The surface covered by this binder was mostly helical: a patch of small alanines and other nonpolar side chains, bordered by glutamines and charged residues. It belonged to an antitoxin VbhA domain-containing protein from Hymenobacter, and the binder was a 112-residue nanobody.

Target sequence, possibly a single domain of the protein: MHSGTFNPKFAANEQTPEQRQHIVEQALAISRSQDREPSAEAHAQYARYVQGELTMEEVVAEIMQGKILRAASGFAQTGR

Starting nanobody: EVQLVESGGGLVQAGGSLRLSCVASGIIVRNSPMAWYRQPPGNERDWVATIYKTTILYADSVKGRFTVSRDNAKNTLYLQMNSLEPEDTATYYCWDSKNNIWGQGTLVTVSS

Computed backbone of the complex, before any changes:
């Protein structure tokens, strides 16, 4: 692995796991100041973002897809 | 088939410590974003922490007091809880995000 590798999927301030974790922590702090708790799925997708597996755009898409699926199956509340 | 089993809950005095375990089968815990949640009596389930590979995220209310770790060989997550307060009283759950599976929970009661 060569040093200085740039991943064009991420902005300049998102290139390392540490940078991405800082962004997530700021986003969580903002949500709490607005009295909005992220869903269980959102926290999971944030961890994938920090790992570099998803961009923030992909995180939003994954969270929205999960909400749509739960709404579509609303009466299957014990669906294991 | 995914199964999560929490253990280690109990009664502890304020200021004390407790370590919870979540033993998993049917998944490799390192490969799924896993979380600890807690549900205080009569309240909603609250996020405590998430662990995925080398990333760990904590709720502000537990930062500095709680530590999540993982033993990959035992396929087990741990939650080390220090400086416990009565407000930490809850049933603690382990969650596998990949399969949307919750454990049965383990009760922690912190007495003043």
């Amino acid at each position: 692995m060569h040093s200085g590798t740039f991943n064009p999927k991420f902005a300049a301030n998102e290139q390392t796991p540490e940078q991405r974790q800082h962004i997530v922590e700021q986003a969580l702090a903002i949500s709490r100041s607005q009295d909005r708790e992220p869903s269980a799925e959102a926290h999971a997708q944030y961890a994938r973002y920090v790992q570099g597996e998803l961009t923030m755009e992909e995180v939003v898409a994954e969270i929205m897809q999960g909400k749509i699926l739960r709404a579509a199956s609303g009466f299957a509340q014990t669906g294991r | 088939e995914v199964q999560l089993v929490e253990s280690g809950g109990g009664l502890v005095q304020a200021g004390g410590s407790l370590r919870l375990s979540c033993v998993a089968s049917g998944i490799i815990v390192r490969n799924s974003p896993m979380a600890w949640y807690r549900q205080p009596p009569g309240n909603e389930r609250d996020w405590v922490a998430t662990i995925y590979k080398t990333t760990i995220l904590y709720a502000d209310s537990v930062k500095g007091r709680f530590t999540v770790s993982r033993d990959n060989a035992k396929n087990t997550l741990y939650l080390q809880m220090n400086s416990l307060e009565p407000e930490d009283t809850a049933t603690y759950y382990c969650w596998d995000s990949k399969n949307n599976i919750w454990g049965q929970g383990t009760l922690v009661t912190v007495s003043s």

All structures and effects on binding came from computational prediction, and none was measured. Numbering runs sequentially along each chain, without an antibody scheme.

The nanobody initially relied mostly on its second complementarity-determining region (CDR2), from Tyr52 to Leu57. Its other contacts came from Pro33 in CDR1, Trp95 in CDR3, and the framework residues Tyr37 and Trp47. Each mutant was built on and compared with the current lead, meaning the best design so far, and only improvements were carried forward.

## Mutant 1: Ala59Ser

In a word, the predicted effect of Ala59Ser was neutral. Neither alanine nor serine made steady contact with the target from this CDR2 position, so the added hydroxyl found no lasting partner. Binder Trp95 picked up a contact with target Glu41, without evident benefit.

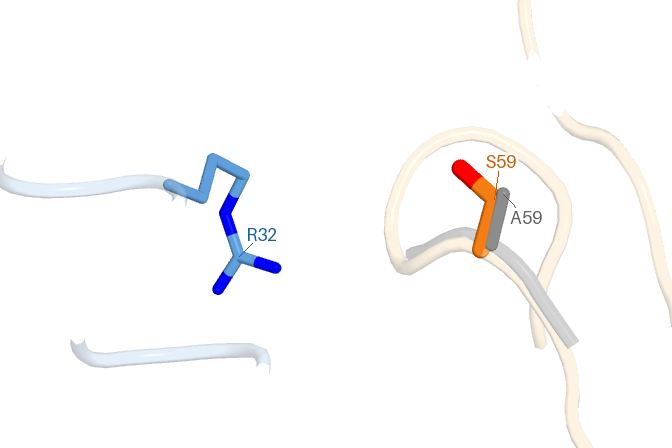
Ala59Ser is shown with target Arg32, with the old side chain in gray, the new one in orange and the target in blue. In every panel, a dashed line is a polar contact in that particular model; some don't hold up in repeat predictions, and the text doesn't count them.

## Mutant 2: Tyr52His and Thr54Ser

The bottom line on Tyr52His with Thr54Ser was much poorer predicted binding. Binder Tyr52 had rested against target Ala47, Arg48, Gln51 and Glu53, hydrogen-bonding to the last, while binder Thr54 had bonded to target Gln51. The mutant could not be placed reliably, so lost packing from the smaller side chains was only a possible explanation.

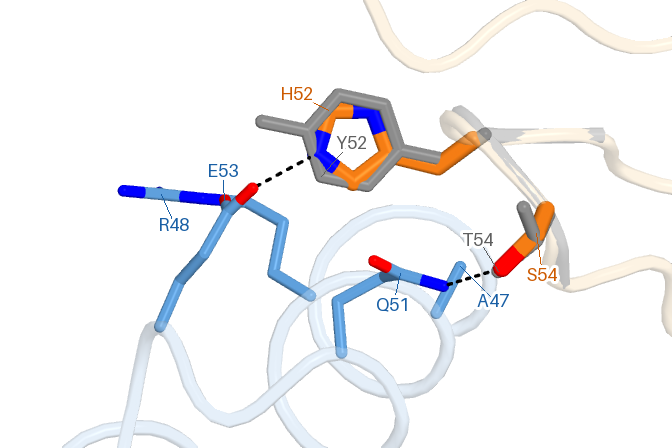
Tyr52His and Thr54Ser appear with target Ala47, Arg48, Gln51 and Glu53.

## Mutant 3: Pro33Tyr

Compared with the current lead, the binder carrying Pro33Tyr showed a large loss of predicted affinity. The compact proline had sat against target Ala44 and Arg48. No dependable complex emerged with tyrosine, whose ring may have been too bulky so near the target helix.

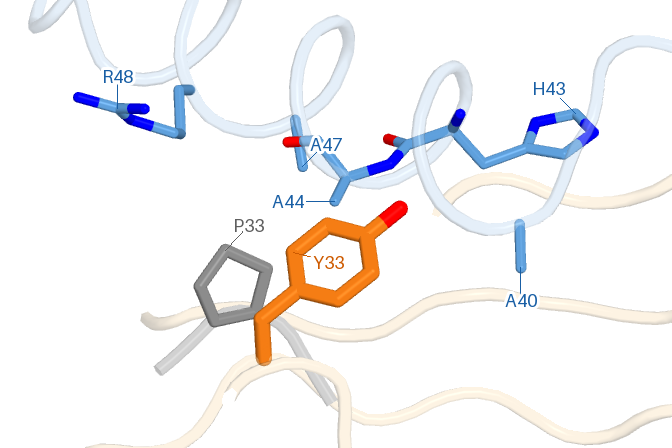
Pro33Tyr is shown with target Ala40, His43, Ala44, Ala47 and Arg48.

## Mutant 4: Pro33Val and Ile56Pro

Summed up briefly, the prediction for Pro33Val with Ile56Pro was far worse. Binder Ile56 had made a backbone hydrogen bond to target Gln21. Proline restricts the backbone and lacks an amide hydrogen, which might have disturbed that bond. However, the binding geometry was uncertain, and the valine could also have been responsible.

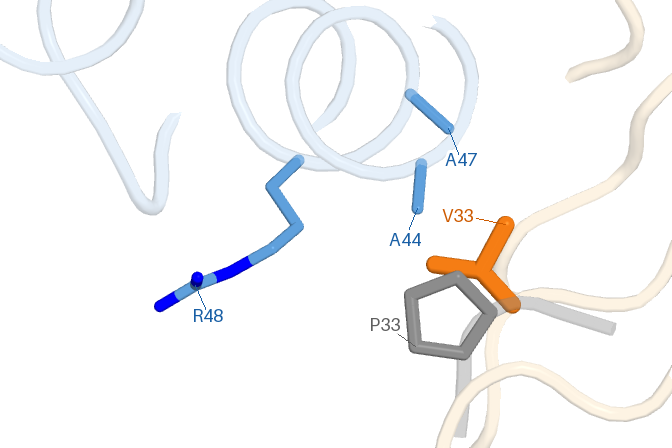
Pro33Val appears with target Ala44, Ala47 and Arg48.

## Mutant 5: Tyr58Phe

The bottom line on Tyr58Phe was poorer predicted binding. This CDR2 residue had no steady target contact with or without its hydroxyl, so the contacts did not explain the loss.

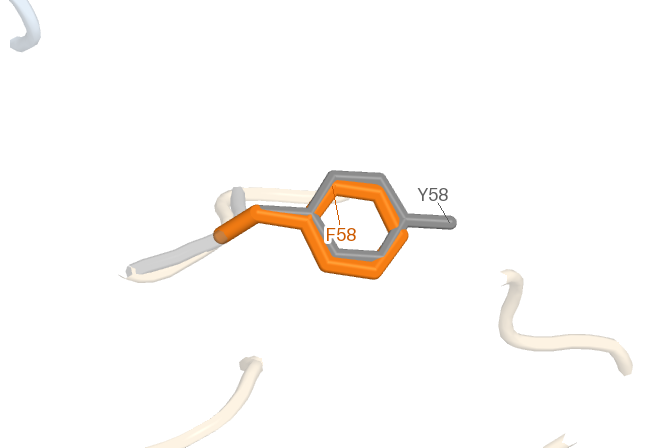
Tyr58Phe is shown with no target residue near enough to draw.

## Mutant 6: Tyr52Lys and Lys53His

Against the current lead, the binder with Tyr52Lys and Lys53His lost much of its predicted affinity. Binder Lys53 had touched target Gln51 and formed a salt bridge with target Glu53. Histidine is usually uncharged, and lysine lacks tyrosine's flat ring, so both charge pairing and packing may have suffered. No reliable arrangement emerged to confirm this.

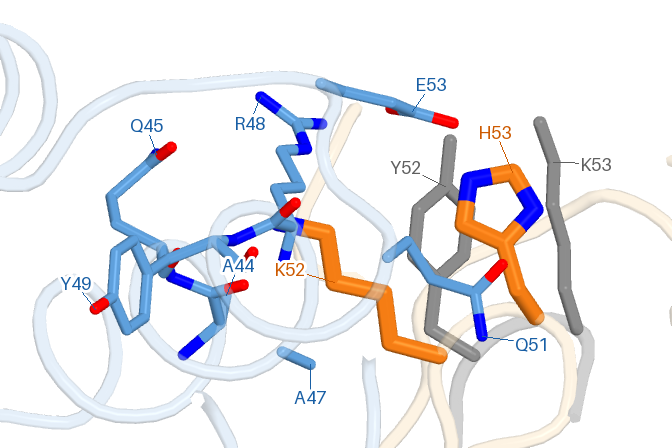
Tyr52Lys and Lys53His are laid onto the earlier design's pose, with target residues including Ala47, Arg48, Gln51 and Glu53.

## Mutant 7: Thr55Ser and Trp95His

In short, Thr55Ser with Trp95His was predicted to be far worse. Binder Thr55 had nestled against target Ala47, Val50 and Gln51, hydrogen-bonding to the glutamine, and binder Trp95 had covered target Ala40 and Ala44. Both replacements offered less nonpolar surface, a plausible cost, although the mutant's position on the target remained unclear.

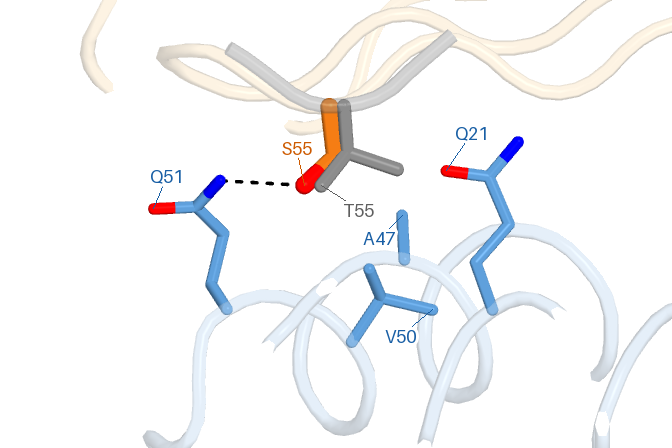
Thr55Ser appears with target Gln21, Ala47, Val50 and Gln51.

## Mutant 8: Lys53Ser and Thr54His

For Lys53Ser with Thr54His, the upshot was much weaker predicted binding. Serine could not replace the lysine's charge opposite target Glu53, and histidine may have fitted poorly where threonine had bonded to target Gln51. The modelled complex was unreliable, and neither mutation could be singled out.

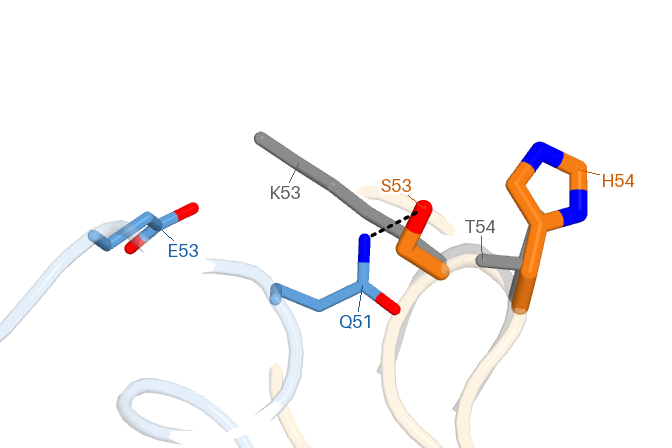
Lys53Ser and Thr54His are shown with target Gln51 and Glu53.

## Mutant 9: Leu57Phe and Ser97Asn

Relative to the current lead, the binder carrying Leu57Phe and Ser97Asn showed a steep fall in predicted affinity. Phenylalanine kept leucine's contacts with target Gln21, Val24, Tyr46 and Ala47 and also reached Glu25 and Leu28. In CDR3, serine had only grazed target Ala44, whereas asparagine lay against it and hydrogen-bonded to target Glu41 and Gln45.

Other contacts formed too, but binder Trp47 lost its packing against target Leu28, as did binder Thr55 against target Gln51. Binder Lys63 also came near target Arg32, another positive charge. These costs may have outweighed the gains, a reminder that added contacts need not mean a better fit.

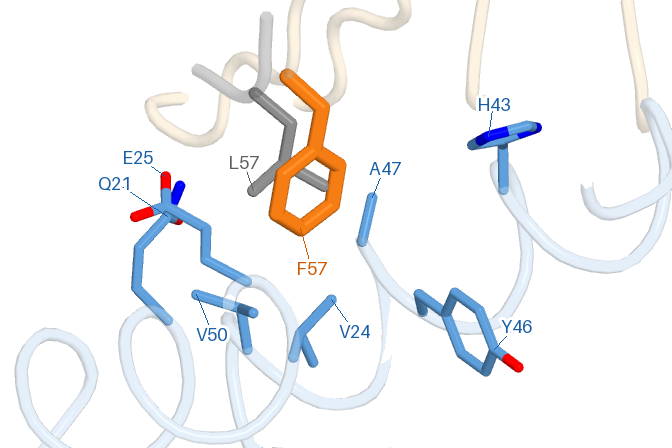
Leu57Phe appears with target residues including Gln21, Val24, Glu25, Tyr46 and Ala47.

## Mutant 10: Leu57Ile and Ala59Thr

In a word, the prediction for Leu57Ile with Ala59Thr was better. Threonine gave binder position 59 a hydrogen bond to target Arg32, while isoleucine traded leucine's closer packing for light touches on target Gln21, Val24, Leu28, Ala47 and Val50. Serine had made no such bond, so threonine's branch may have helped orient the hydroxyl, or the isoleucine may have let the region settle differently. The credit could not be divided, and both mutations entered the current lead.

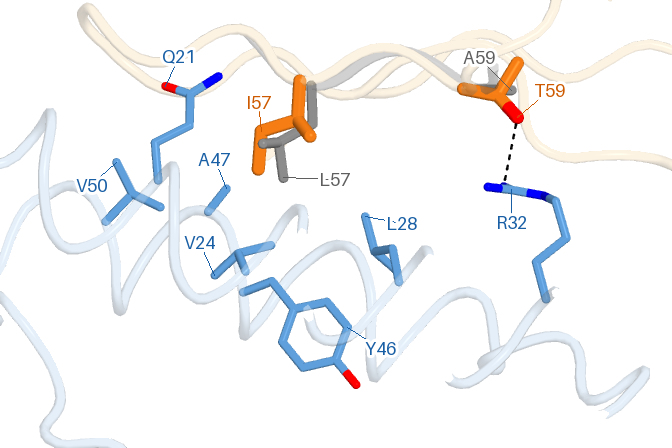
Leu57Ile and Ala59Thr are shown with target residues including Val24, Leu28, Arg32 and Ala47.

## Mutant 11: Tyr52Phe

The bottom line on Tyr52Phe was weaker predicted binding. The ring still lay against target Ala47, Arg48, Gln51 and Glu53, but the hydrogen bond to Glu53 was gone. Because the packing survived, this comparison suggested that the hydroxyl itself contributed.

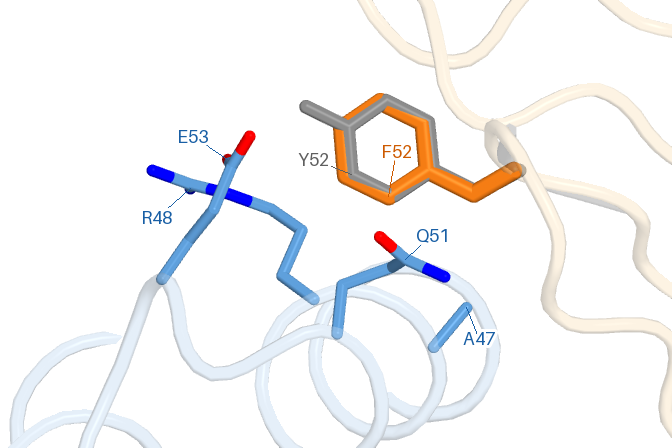
Tyr52Phe appears with target Ala47, Arg48, Gln51 and Glu53.

## Mutant 12: Pro33Ala and Tyr52Phe

Compared with the current lead, the binder carrying Pro33Ala and Tyr52Phe suffered a large drop in predicted affinity. It had no well-defined placement on the target. Since Tyr52Phe alone had done less harm, alanine probably added to the damage, perhaps by offering target Ala44 less contact than proline had.

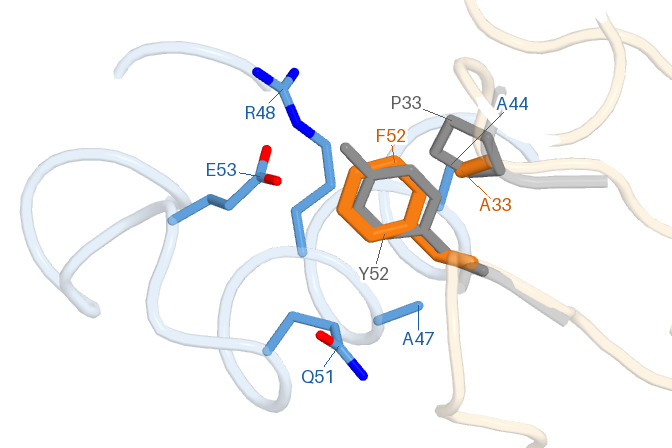
Pro33Ala and Tyr52Phe are shown with target Ala44, Ala47, Arg48, Gln51 and Glu53.

## Mutant 13: Thr50Asn

Put briefly, the computed result for Thr50Asn was far worse. This CDR2 threonine had only brushed target His43 and Ala47, and the mutant yielded no trustworthy complex. Such faint contacts did not explain the loss, though threonine may have supported the shape of CDR2.

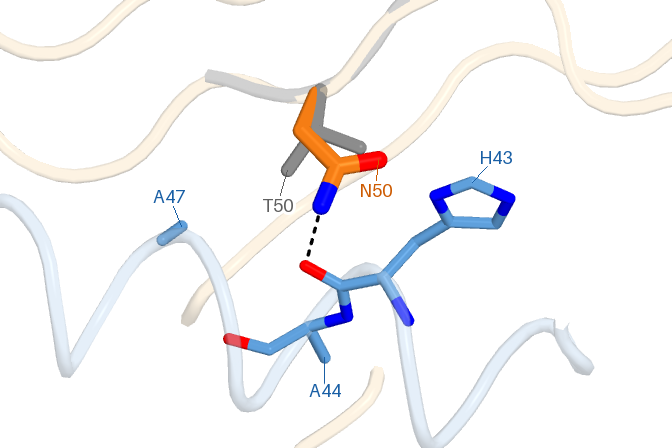
Thr50Asn appears with target His43, Ala44 and Ala47.

## Mutant 14: Thr55Val and Ser97Gly

The verdict on Thr55Val with Ser97Gly was much poorer predicted binding. Valine removed the hydroxyl that had bonded to target Gln51, and glycine may have loosened CDR3 near target Ala44. The mutant's own contacts were too uncertain to interpret.

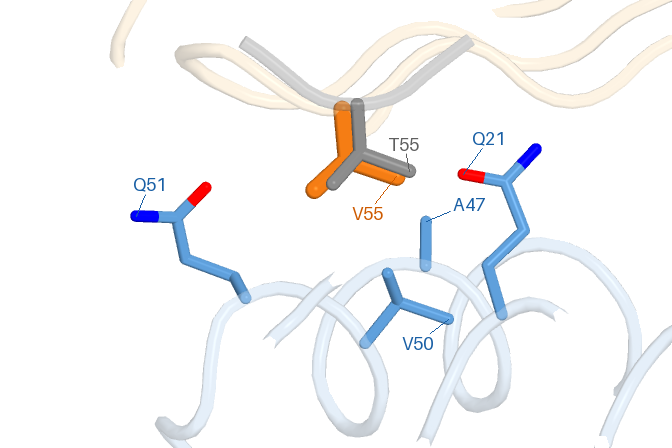
Thr55Val is shown with target Gln21, Ala47, Val50 and Gln51.

## Mutant 15: Ile57Thr

Next to the current lead, the binder with Ile57Thr showed sharply reduced predicted affinity. Although its contacts were light, isoleucine had faced a largely nonpolar patch including target Val24, Leu28 and Val50. A smaller, polar side chain probably suited that patch poorly, but no convincing complex was available to show it.

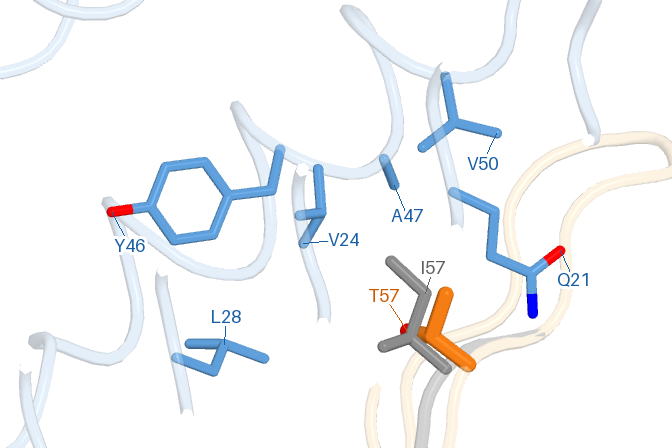
Ile57Thr appears with target Gln21, Val24, Leu28, Tyr46, Ala47 and Val50.

## Mutant 16: Lys53Leu and Trp95Ile

In a word, the prediction for Lys53Leu with Trp95Ile was worse. Leucine still touched target Gln51 but lost the salt bridge to target Glu53. Isoleucine scarcely reached target Ala40 and lost tryptophan's contact with Ala44, while binder Pro33 parted from target Arg48. New hydrogen bonds involving backbone atoms, from binder Tyr37 to target Ala40 and binder Tyr52 to target Gln51, apparently did not compensate.

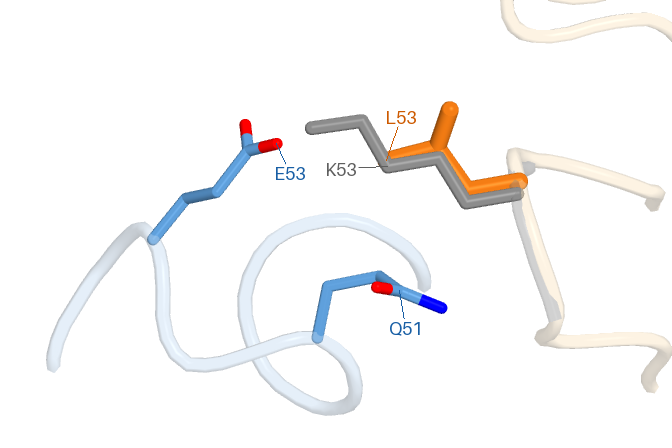
Lys53Leu is shown with target Gln51 and Glu53.

## Mutant 17: Thr55Val

The bottom line on Thr55Val alone was far weaker predicted binding. Valine, nearly the same shape as threonine, kept the packing against target Ala47, Val50 and Gln51 but could not hydrogen-bond to the glutamine. That bond therefore seemed important, and its loss could have been enough to explain the earlier result with Ser97Gly.

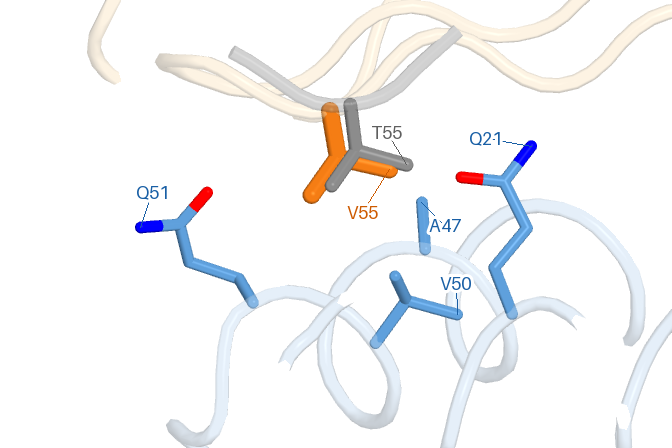
Thr55Val appears with target Gln21, Ala47, Val50 and Gln51.

## Mutant 18: Pro33Asn

Compared with the current lead, the binder carrying Pro33Asn showed a gain in predicted affinity. Asparagine gave up proline's contact with target Arg48 but stayed against target Ala44 and hydrogen-bonded to its backbone. Binder Tyr52 also gained a backbone hydrogen bond to target Gln51.

A small alanine leaves the nearby helix backbone relatively accessible, and asparagine seemed to have the size and polarity to use that opening. Tyrosine was much larger, while valine and alanine had no side-chain donor. Pro33Asn joined the current lead.

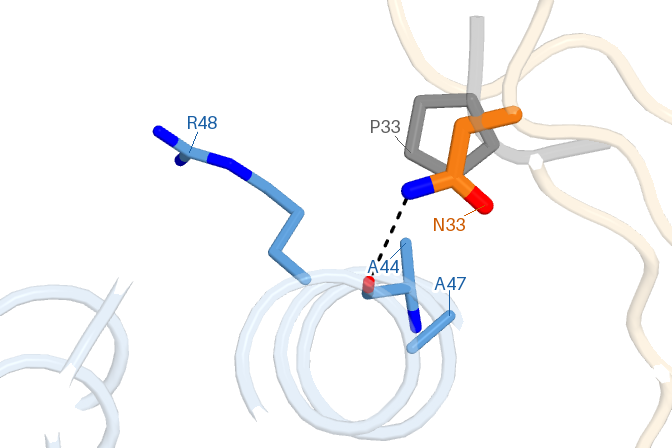
Pro33Asn is shown with target Ala44, Ala47 and Arg48.

## Mutant 19: Thr50Lys and Thr55Glu

Summed up, Thr50Lys with Thr55Glu was predicted to be far worse. Both threonines had lain near target Ala47, where long, charged side chains would probably be costly to bury. The hydroxyl that had bonded to target Gln51 was also removed. No credible binding arrangement emerged to distinguish these effects.

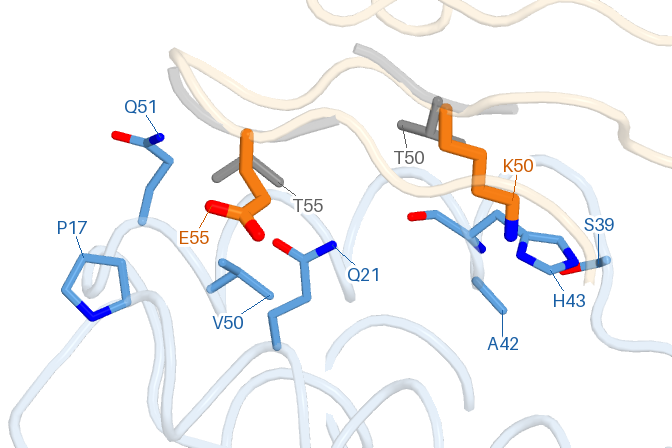
Thr50Lys and Thr55Glu are laid onto the earlier design's pose, with target residues including Gln21, His43, Val50 and Gln51.

## The final design and what the target favored

The best design overall was mutant 18, which carried Pro33Asn, Leu57Ile and Ala59Thr. It was predicted to bind better than the starting nanobody, and its interface was modelled with confidence. That interface also included a salt bridge between the binder's unmutated Lys63 and target Glu25.

Final nanobody: EVQLVESGGGLVQAGGSLRLSCVASGIIVRNSNMAWYRQPPGNERDWVATIYKTTIIYTDSVKGRFTVSRDNAKNTLYLQMNSLEPEDTATYYCWDSKNNIWGQGTLVTVSS

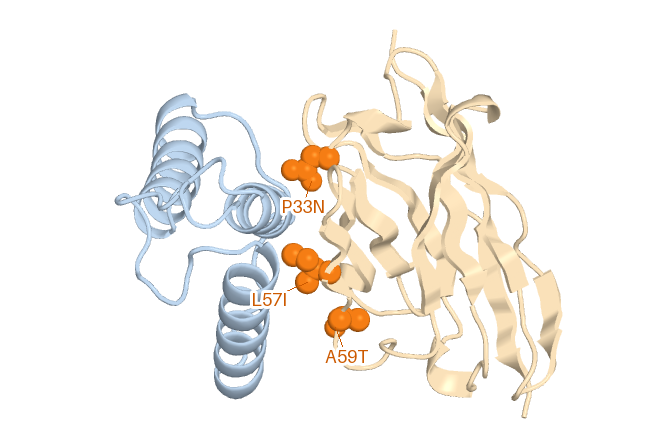
The whole final complex shows the target in pale blue and the binder in pale orange, with side chains that differ from the start as orange spheres.

The predictions favored an interface carried by CDR2, pairing close packing with well-placed polar groups. The clearest cases were binder Tyr52 and Thr55, whose hydroxyls bonded to target Glu53 and Gln51, respectively. Binder Lys53 and Thr54 engaged the same target residues, and the broad ring of binder Trp95 covered the target's alanines, although these positions were changed only in double mutants.

Elsewhere on the binder, the predictions favored a compact hydrogen-bond donor, asparagine, at position 33, and nonpolar isoleucine at 57 together with threonine at 59. They argued against a bulky ring at 33, a small polar residue at 57, and removing the hydroxyls at 52 or 55. They also favored keeping binder Thr50 and Tyr58, where substitutions were costly despite little or no direct contact with the target.